Side-chain swaps in a minibinder against a Bacteroidota S23 ribosomal protein

The target is the S23 ribosomal protein from Bacteroidota, or possibly one domain of it. The site is a mostly helical surface that mixes aromatic and aliphatic side chains with polar and charged ones.

Target sequence: MATGDNKVFDIKERTFLFAKEVIFFVKTVKIERVFMSLFDQLVRSATSVGANVAEGKSGSSRNDFLKFHIIALKSANEATYWLSLIKDTLEVQEKKVDELIEEMEEITKILATIILKNKAASTL

Starting binder, 65 residues long: SELEKQIIAVAKKAMQNFGKIAQVLDEAPEITEEAKKEIAYYQGKAKKNYPELVRLVRAAKKELQ

Co-folded model of the target and the binder:
């Protein structure tokens, strides 16, 4: 995960590393059956961020690039929502979850910037 | 359990708001002040669902004890 002084500047790599950190976090939790869907949704949303960034970067059109980054942003909002709920309600390592939330919030800002820049360019 | 079903139902409502935000971003030719207000509206709706989810998850934890 890109923390401290060594930040990853490539959003594709950064979102991939984030998904790995979420998966490692989830593996540390003893998940009661009634809460399985919360963690499933967290993992699905966290991995969707990186998958859609990768699709957008490899796409052949500007509309595909924008579409996939909008989906990535949606997934980032969802992942933050699930992380917050898990932190506030379940017995987890809160410091680890705070680090994940902080990283996802930074990723969200980067994605929003990408979308805004591409919207401006497309109006030409 | 009934609590599990309620958690899923409220979670589905919360996720619909993020879908609405994505739809605004996809359909707007540019991010106007009107689009920003609409995005904030759905962000607020997702936040309104949050206390209900917290209550339901905590209730489900008590059932396990």
């Amino acid at each position: 995960m890109a923390t401290g002084d060594n930040k990853v500047f490539d959003i594709k790599e950064r979102t991939f590393l984030f998904a790995k950190e979420v998966i490692f976090f989830v593996k540390t939790v003893k998940i009661e059956r009634v809460f399985m869907s919360l963690f499933d949704q967290l993992v699905r949303s966290a991995t969707s961020v990186g998958a859609n960034v990768a699709e957008g970067k490899s796409g052949s059109s500007r509309n595909d690039f924008l579409k996939f980054h909008i989906i990535a942003l949606k997934s980032a909002n969802e992942a933050t929502y699930w992380l917050s709920l898990i932190k506030d309600t379940l017995e987890v390592q809160e410091k680890k979850v705070d680090e994940l939330i902080e990283e996802m919030e930074e990723i969200t800002k980067i994605l929003a910037t990408i979308i805004l820049k591409n919207k401006a360019a497309s109006t030409l | 359990s009934e609590l599990e079903k309620q958690i899923i139902a409220v979670a589905k409502k919360a996720m619909q708001n993020f879908g609405k935000i994505a739809q605004v971003l996809d359909e707007a030719p540019e991010i106007t002040e009107e689009a920003k207000k609409e995005i904030a509206y759905y962000q607020g709706k997702a936040k309104k669902n949050y206390p209900e989810l917290v209550r339901l998850v905590r209730a489900a934890k008590k059932e396990l004890q």

The structures and every effect on binding described here come from computation, not experiment. Each mutant carries one swap in the binder and is compared with the incumbent, the best design so far, which at first is the starting binder.

1. Leu53, in the binder's second helix, rests against the target's Tyr81 and Leu85. Does Leu53 to Trp damage predicted binding? Prediction: It does, severely, and the swap is dropped. The mutant cannot be placed on the target with confidence. The bulky indole ring probably overfills the space that leucine occupies.

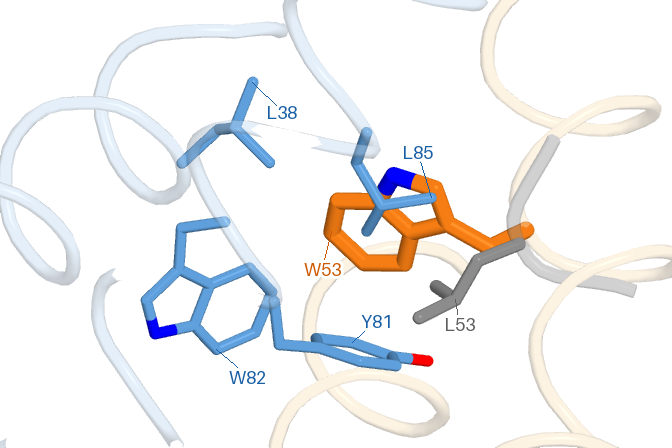
Leu53 to Trp, with the old side chain in gray, the new one in orange, and target residues Leu38, Tyr81, Trp82 and Leu85 in blue. Throughout, dashed lines are the polar contacts of just the one model drawn; a bond that most other predictions lack is treated as absent in the text.

2. Phe18, in the binder's first helix, lies against the target's Asn77, Glu78 and Tyr81. Which way does modelled binding move with Phe18 to Ile? Prediction: It stays about level, so the incumbent remains. Isoleucine touches the same residues, and elsewhere binder Lys61 gains a salt bridge to target Glu91. An aromatic ring seems unnecessary here.

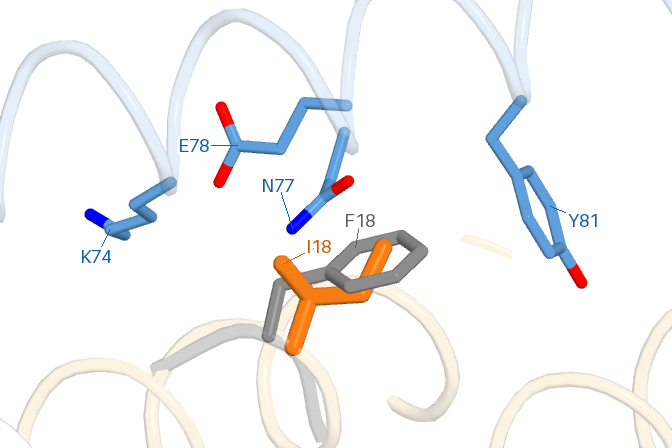
Phe18 to Ile beside target Lys74, Asn77, Glu78 and Tyr81.

3. Binder Arg58, in the second helix, hydrogen-bonds to the backbone of target Asp88 and touches Thr89. How does the Arg58 to Lys mutant compare with the incumbent? Prediction: It is expected to bind about as well, and is not kept. Lysine retains the Thr89 contact without the hydrogen bond, suggesting that this bond adds little.

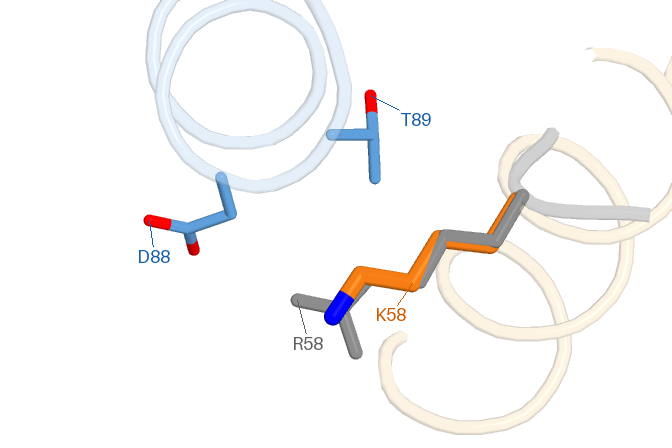
Arg58 to Lys beside target Asp88 and Thr89.

4. A colleague expects Leu53 to Arg, at the position facing target Tyr81 and Leu85, to weaken binding. Is that so? Prediction: Yes, computed binding is far weaker, and leucine stays. No reliable bound arrangement emerges. Burying a charge is probably costly, and together with the tryptophan result this points to a need for a medium-sized nonpolar side chain.

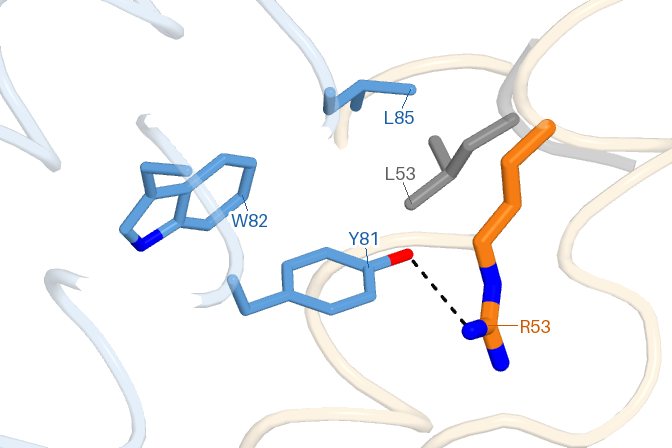
Leu53 to Arg beside target Tyr81, Trp82 and Leu85.

5. Pro29, in the binder's loop, only grazes the target's Lys119, Ser122 and Thr123. Does Pro29 to Trp harm predicted binding? Prediction: It does, greatly, so proline is retained. The modelled complex is too uncertain to show new contacts. Since proline touches so little, its value may lie in holding the loop's shape, though tryptophan's bulk could also be at fault.

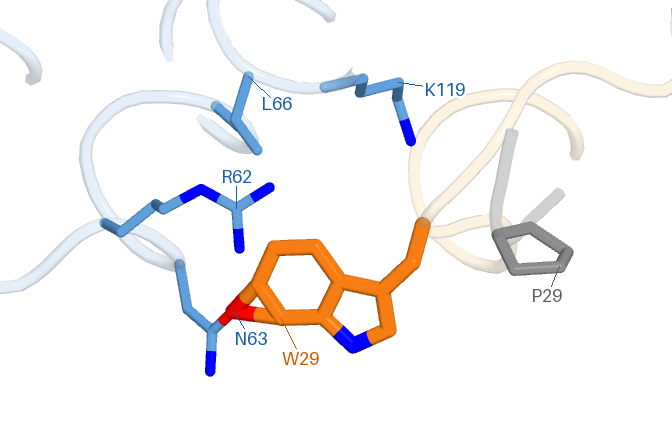
Pro29 to Trp with target Arg62, Asn63, Leu66 and Lys119.

6. In which direction does Phe18 to Asn, which removes the ring lying on target Asn77, Glu78 and Tyr81, send modelled binding? Prediction: Steeply downward, and the incumbent stands. The binder no longer settles into a dependable position. Because isoleucine is tolerated here, the likely requirement is nonpolar bulk, which small, polar asparagine lacks.

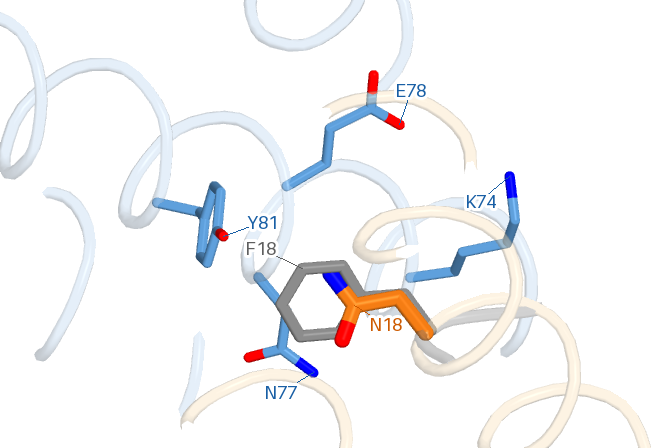
Phe18 to Asn beside target Lys74, Asn77, Glu78 and Tyr81.

7. Ala28, in the binder's loop, makes a backbone hydrogen bond to target Lys119. How does Ala28 to Ile fare against the incumbent? Prediction: The mutant is expected to bind far more weakly and is set aside. The hydrogen bond survives, so the contacts do not explain the loss. Isoleucine branches close to the backbone and might strain the loop.

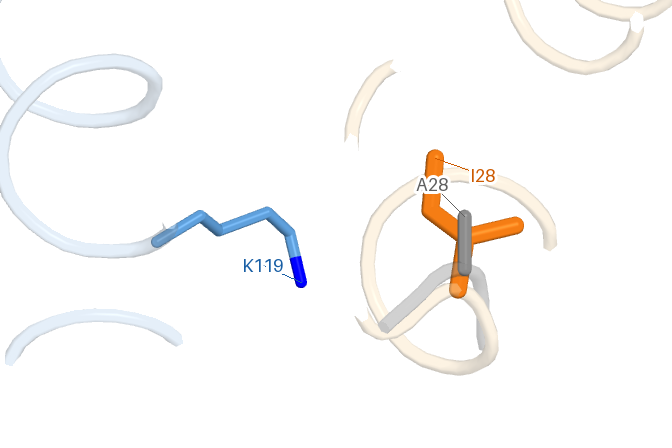
Ala28 to Ile near target Lys119.

8. Binder Tyr50, in the second helix, sits against target Tyr81, Ser84 and Leu85. It hydrogen-bonds to Asp88, to the backbone of Ser84 and Leu85, and through its own backbone to Tyr81. Is it true that Tyr50 to Leu lowers predicted affinity? Prediction: Yes, by a wide margin, and tyrosine stays. Leucine keeps the backbone bond to Tyr81 and still touches Tyr81 and Leu85, but loses the Ser84 contact and the other hydrogen bonds. Tyrosine's reach and hydroxyl group probably anchor this region.

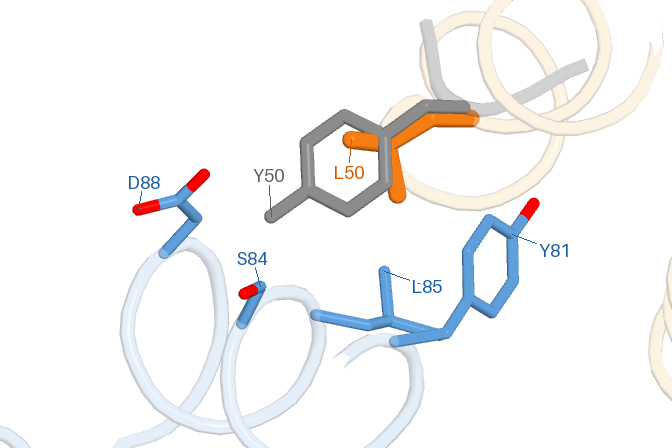
Tyr50 to Leu beside target Tyr81, Ser84, Leu85 and Asp88.

9. Met15, in the binder's first helix, contacts the target's Glu78, Tyr81 and Trp82. Does Met15 to Lys damage modelled binding? Prediction: It doesn't; computed binding improves, and this mutant becomes the incumbent. Lysine leaves the aromatic rings, stays against Glu78 and hydrogen-bonds to target Gln41. Elsewhere, binder Ile7 meets target Phe35 and binder Phe18 meets target Lys74, while binder Val57 loses target Leu85. A positive side chain plausibly suits the polar surroundings of acidic Glu78.

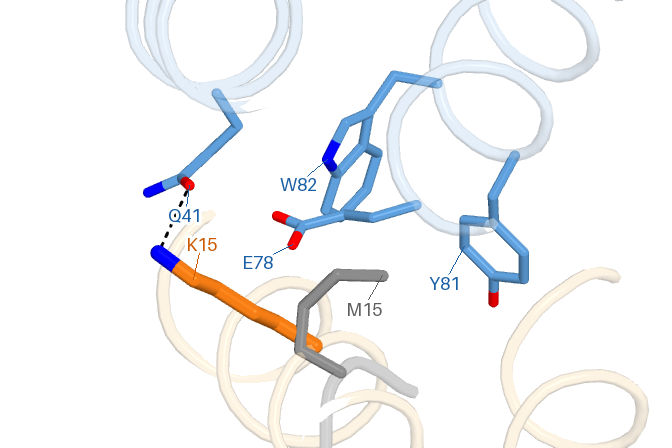
Met15 to Lys among target Gln41, Glu78, Tyr81 and Trp82.

10. Asp26, late in the binder's first helix, scarcely reaches target Lys67 and Ile70. Which way does predicted binding move with Asp26 to Met? Prediction: Upward, and the new incumbent carries both Lys15 and Met26. Methionine lies against target Lys67, Ile70 and Ile71. Its flexible nonpolar chain probably covers a hydrophobic patch that short, charged aspartate cannot use.

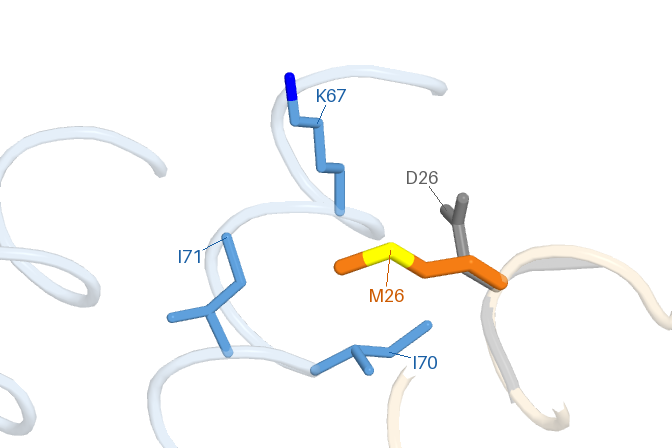
Asp26 to Met beside target Lys67, Ile70 and Ile71.

11. Glu4, early in the binder's first helix, touches target Val34. How does the Glu4 to Leu mutant compare with the incumbent? Prediction: Its computed binding is far weaker, so glutamate remains. Leucine still touches Val34, but binder Ile7 loses target Phe35 and Leu38, and binder Ala60 loses Val34. Binder Lys15 and Val57 gain target Trp82 and Leu38, respectively. The cost may come from a shift in how this end of the binder sits.

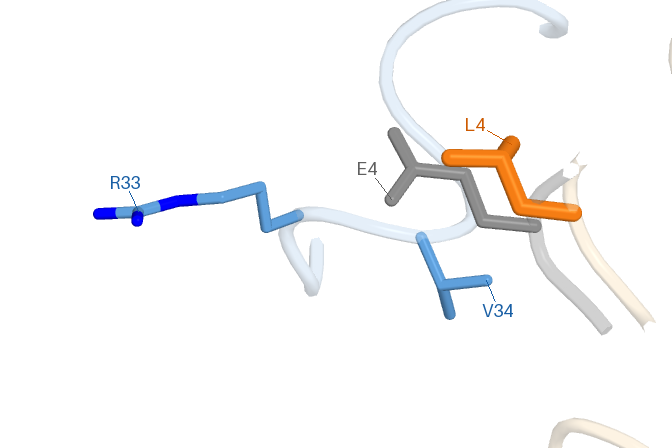
Glu4 to Leu beside target Arg33 and Val34.

12. Binder Ala60, in the second helix, is tucked against target Val34 and Phe35. A colleague expects Ala60 to Arg to bind more poorly; do you agree? Prediction: Yes, modelled binding falls sharply, and alanine is kept. Arginine holds only Phe35. Binder Ile7 again loses target Phe35 and Leu38, binder Val57 trades target Leu90 for Leu38, and binder Lys15 gains target Trp82. A long, charged side chain probably fits badly into this close nonpolar contact.

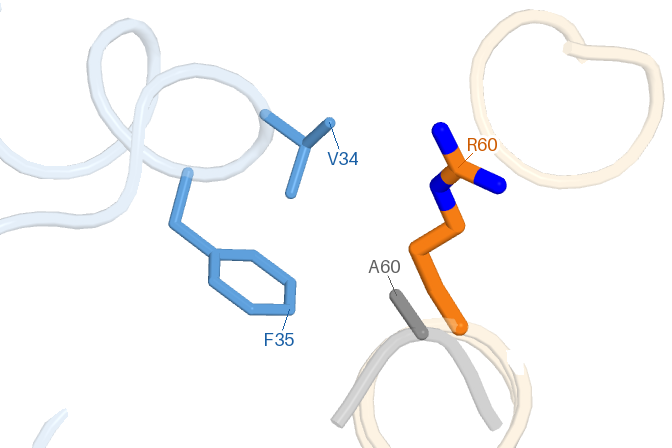
Ala60 to Arg beside target Val34 and Phe35.

13. Binder Lys15 hydrogen-bonds to target Gln41 and rests on Glu78. Does Lys15 to Arg hurt predicted binding? Prediction: It doesn't; the result is about the same, and lysine stays. Arginine keeps the Glu78 contact but not the hydrogen bond. The positive charge they share may therefore matter more than the bond to Gln41.

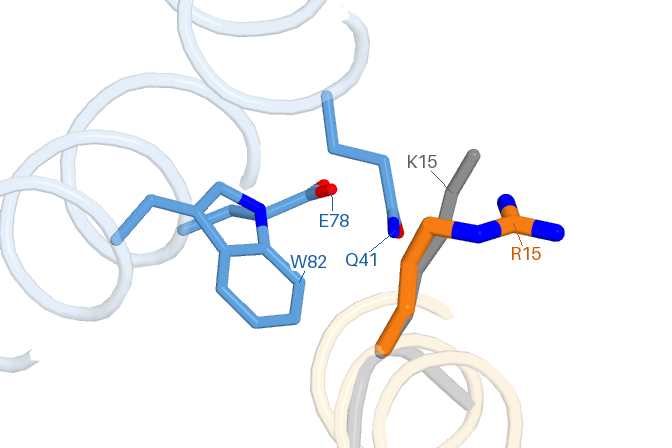
Lys15 to Arg among target Gln41, Glu78 and Trp82.

14. Ala11, in the binder's first helix, touches target Trp82. Where does modelled binding go with Ala11 to Gln? Prediction: Nowhere much, so the incumbent holds. Glutamine keeps Trp82 and reaches target Ser37, hydrogen-bonding to its side chain and backbone. Binder Glu4 and Ile8 gain target Arg33 and Ser37, respectively, while binder Ile7 loses target Phe35. The new bonds may only repay the cost of taking polar groups out of water.

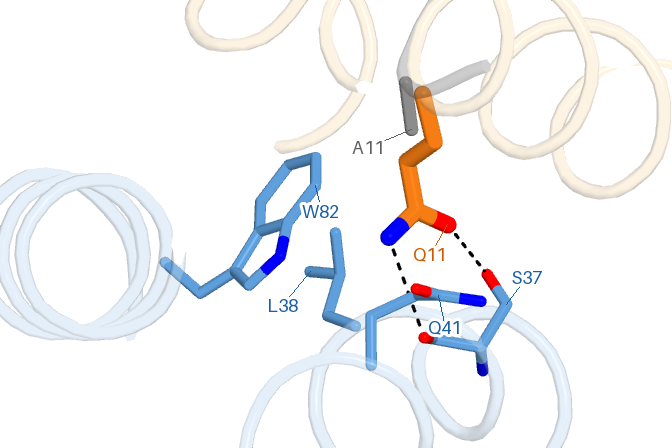
Ala11 to Gln among target Ser37, Leu38, Gln41 and Trp82.

15. Binder Val57, in the second helix, sits among target Phe35, Thr89 and Leu90. How does Val57 to Ile measure up to the incumbent? Prediction: Expected affinity is much the same, and valine stays. Isoleucine keeps those contacts and adds target Leu38 and Leu85. There seems to be room for an extra carbon, but no clear reward for it.

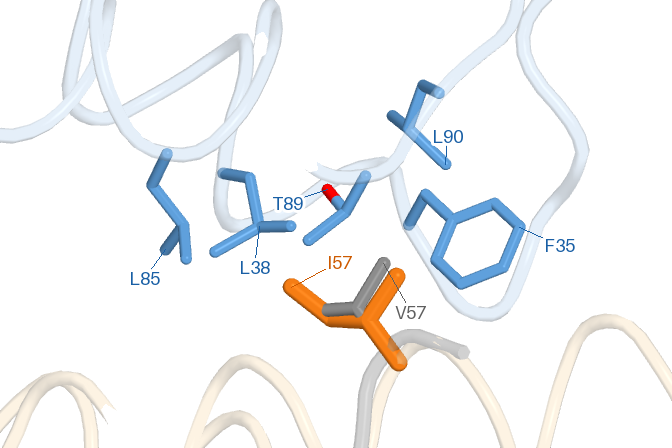
Val57 to Ile among target Phe35, Leu38, Leu85, Thr89 and Leu90.

16. Leu25, in the binder's first helix, touches target Ile70 and makes a backbone hydrogen bond to target Lys119. Is it true that Leu25 to Glu weakens predicted binding? Prediction: No, it is comparable, and the incumbent is unchanged. Glutamate preserves both interactions, though binder Lys15 loses target Glu78 and comes near the like charge of target Lys74. The backbone bond needs no particular side chain, and glutamate's carbon stem may stand in for leucine.

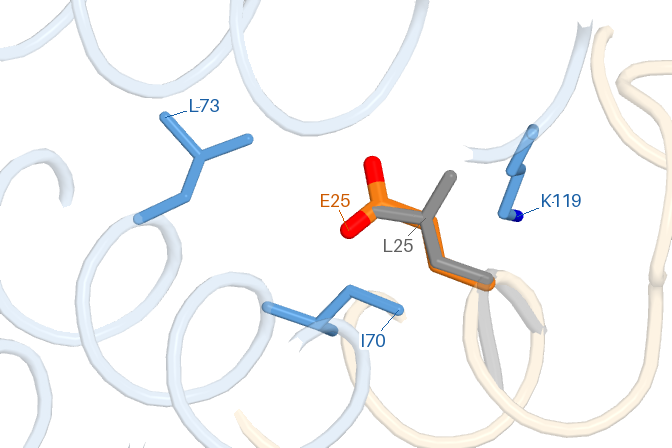
Leu25 to Glu beside target Ile70, Leu73 and Lys119.

17. Does Ala28 to Tyr, at the loop position whose backbone bonds to target Lys119, damage modelled binding? Prediction: It doesn't; computed binding is roughly steady, and alanine is retained. The backbone bond persists and the ring adds no contact. Size alone thus seems an unlikely reason for the isoleucine result. Branching near the backbone fits better, although the two swaps are made on different incumbents.

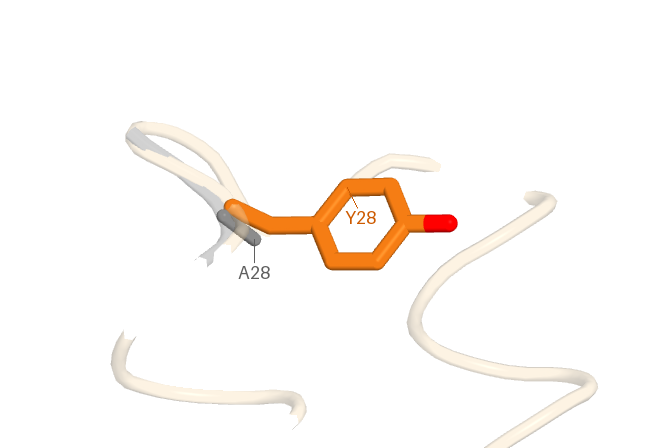
Ala28 to Tyr, with no target residue close enough to be drawn.

18. Ala14, in the binder's first helix, lies against target Tyr81. Which direction does predicted binding take with Ala14 to Met? Prediction: Downward, so the swap is dropped. Methionine touches target Trp82 as well as Tyr81, binder Val57 gains target Leu38, and binder Ile7 loses target Phe35. Despite its added contact, the longer side chain may keep the helix from sitting snugly on the aromatic rings.

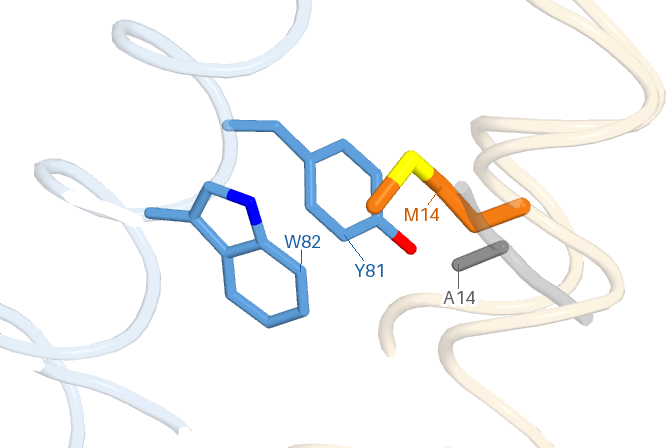
Ala14 to Met beside target Tyr81 and Trp82.

The best design overall combines Met15 to Lys with Asp26 to Met. It is predicted to bind far better than the starting binder, and its interface is modelled with confidence.

Final sequence: SELEKQIIAVAKKAKQNFGKIAQVLMEAPEITEEAKKEIAYYQGKAKKNYPELVRLVRAAKKELQ

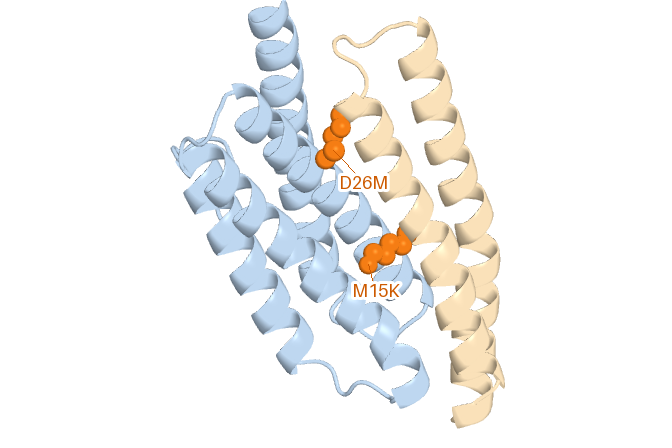
The whole final complex, with the target in pale blue, the binder in pale orange, and the side chains that differ from the start as orange spheres.

What does this target want from a binder? The predictions favor a core built around target Tyr81 and Leu85. On the binder, that means tyrosine at position 50 for its hydrogen bonds, leucine at 53, a sizeable nonpolar residue such as phenylalanine or isoleucine at 18, and small alanine at 14. Beside this core, they favor lysine or arginine at 15, next to target Glu78, and methionine at 26, over target Ile70 and Ile71. Around target Val34 and Phe35, they favor glutamate at 4, alanine at 60, and valine or isoleucine at 57.

The predictions argue against great bulk or positive charge at binder position 53, a small polar residue at 18, longer side chains at 14 and 60, and leucine at 4 or 50. In the loop, they favor keeping Pro29 and avoiding isoleucine at 28, where tyrosine is tolerated. Positions 11, 25 and 58 each accept the one swap tried, and extra contacts alone do not guarantee better predicted binding.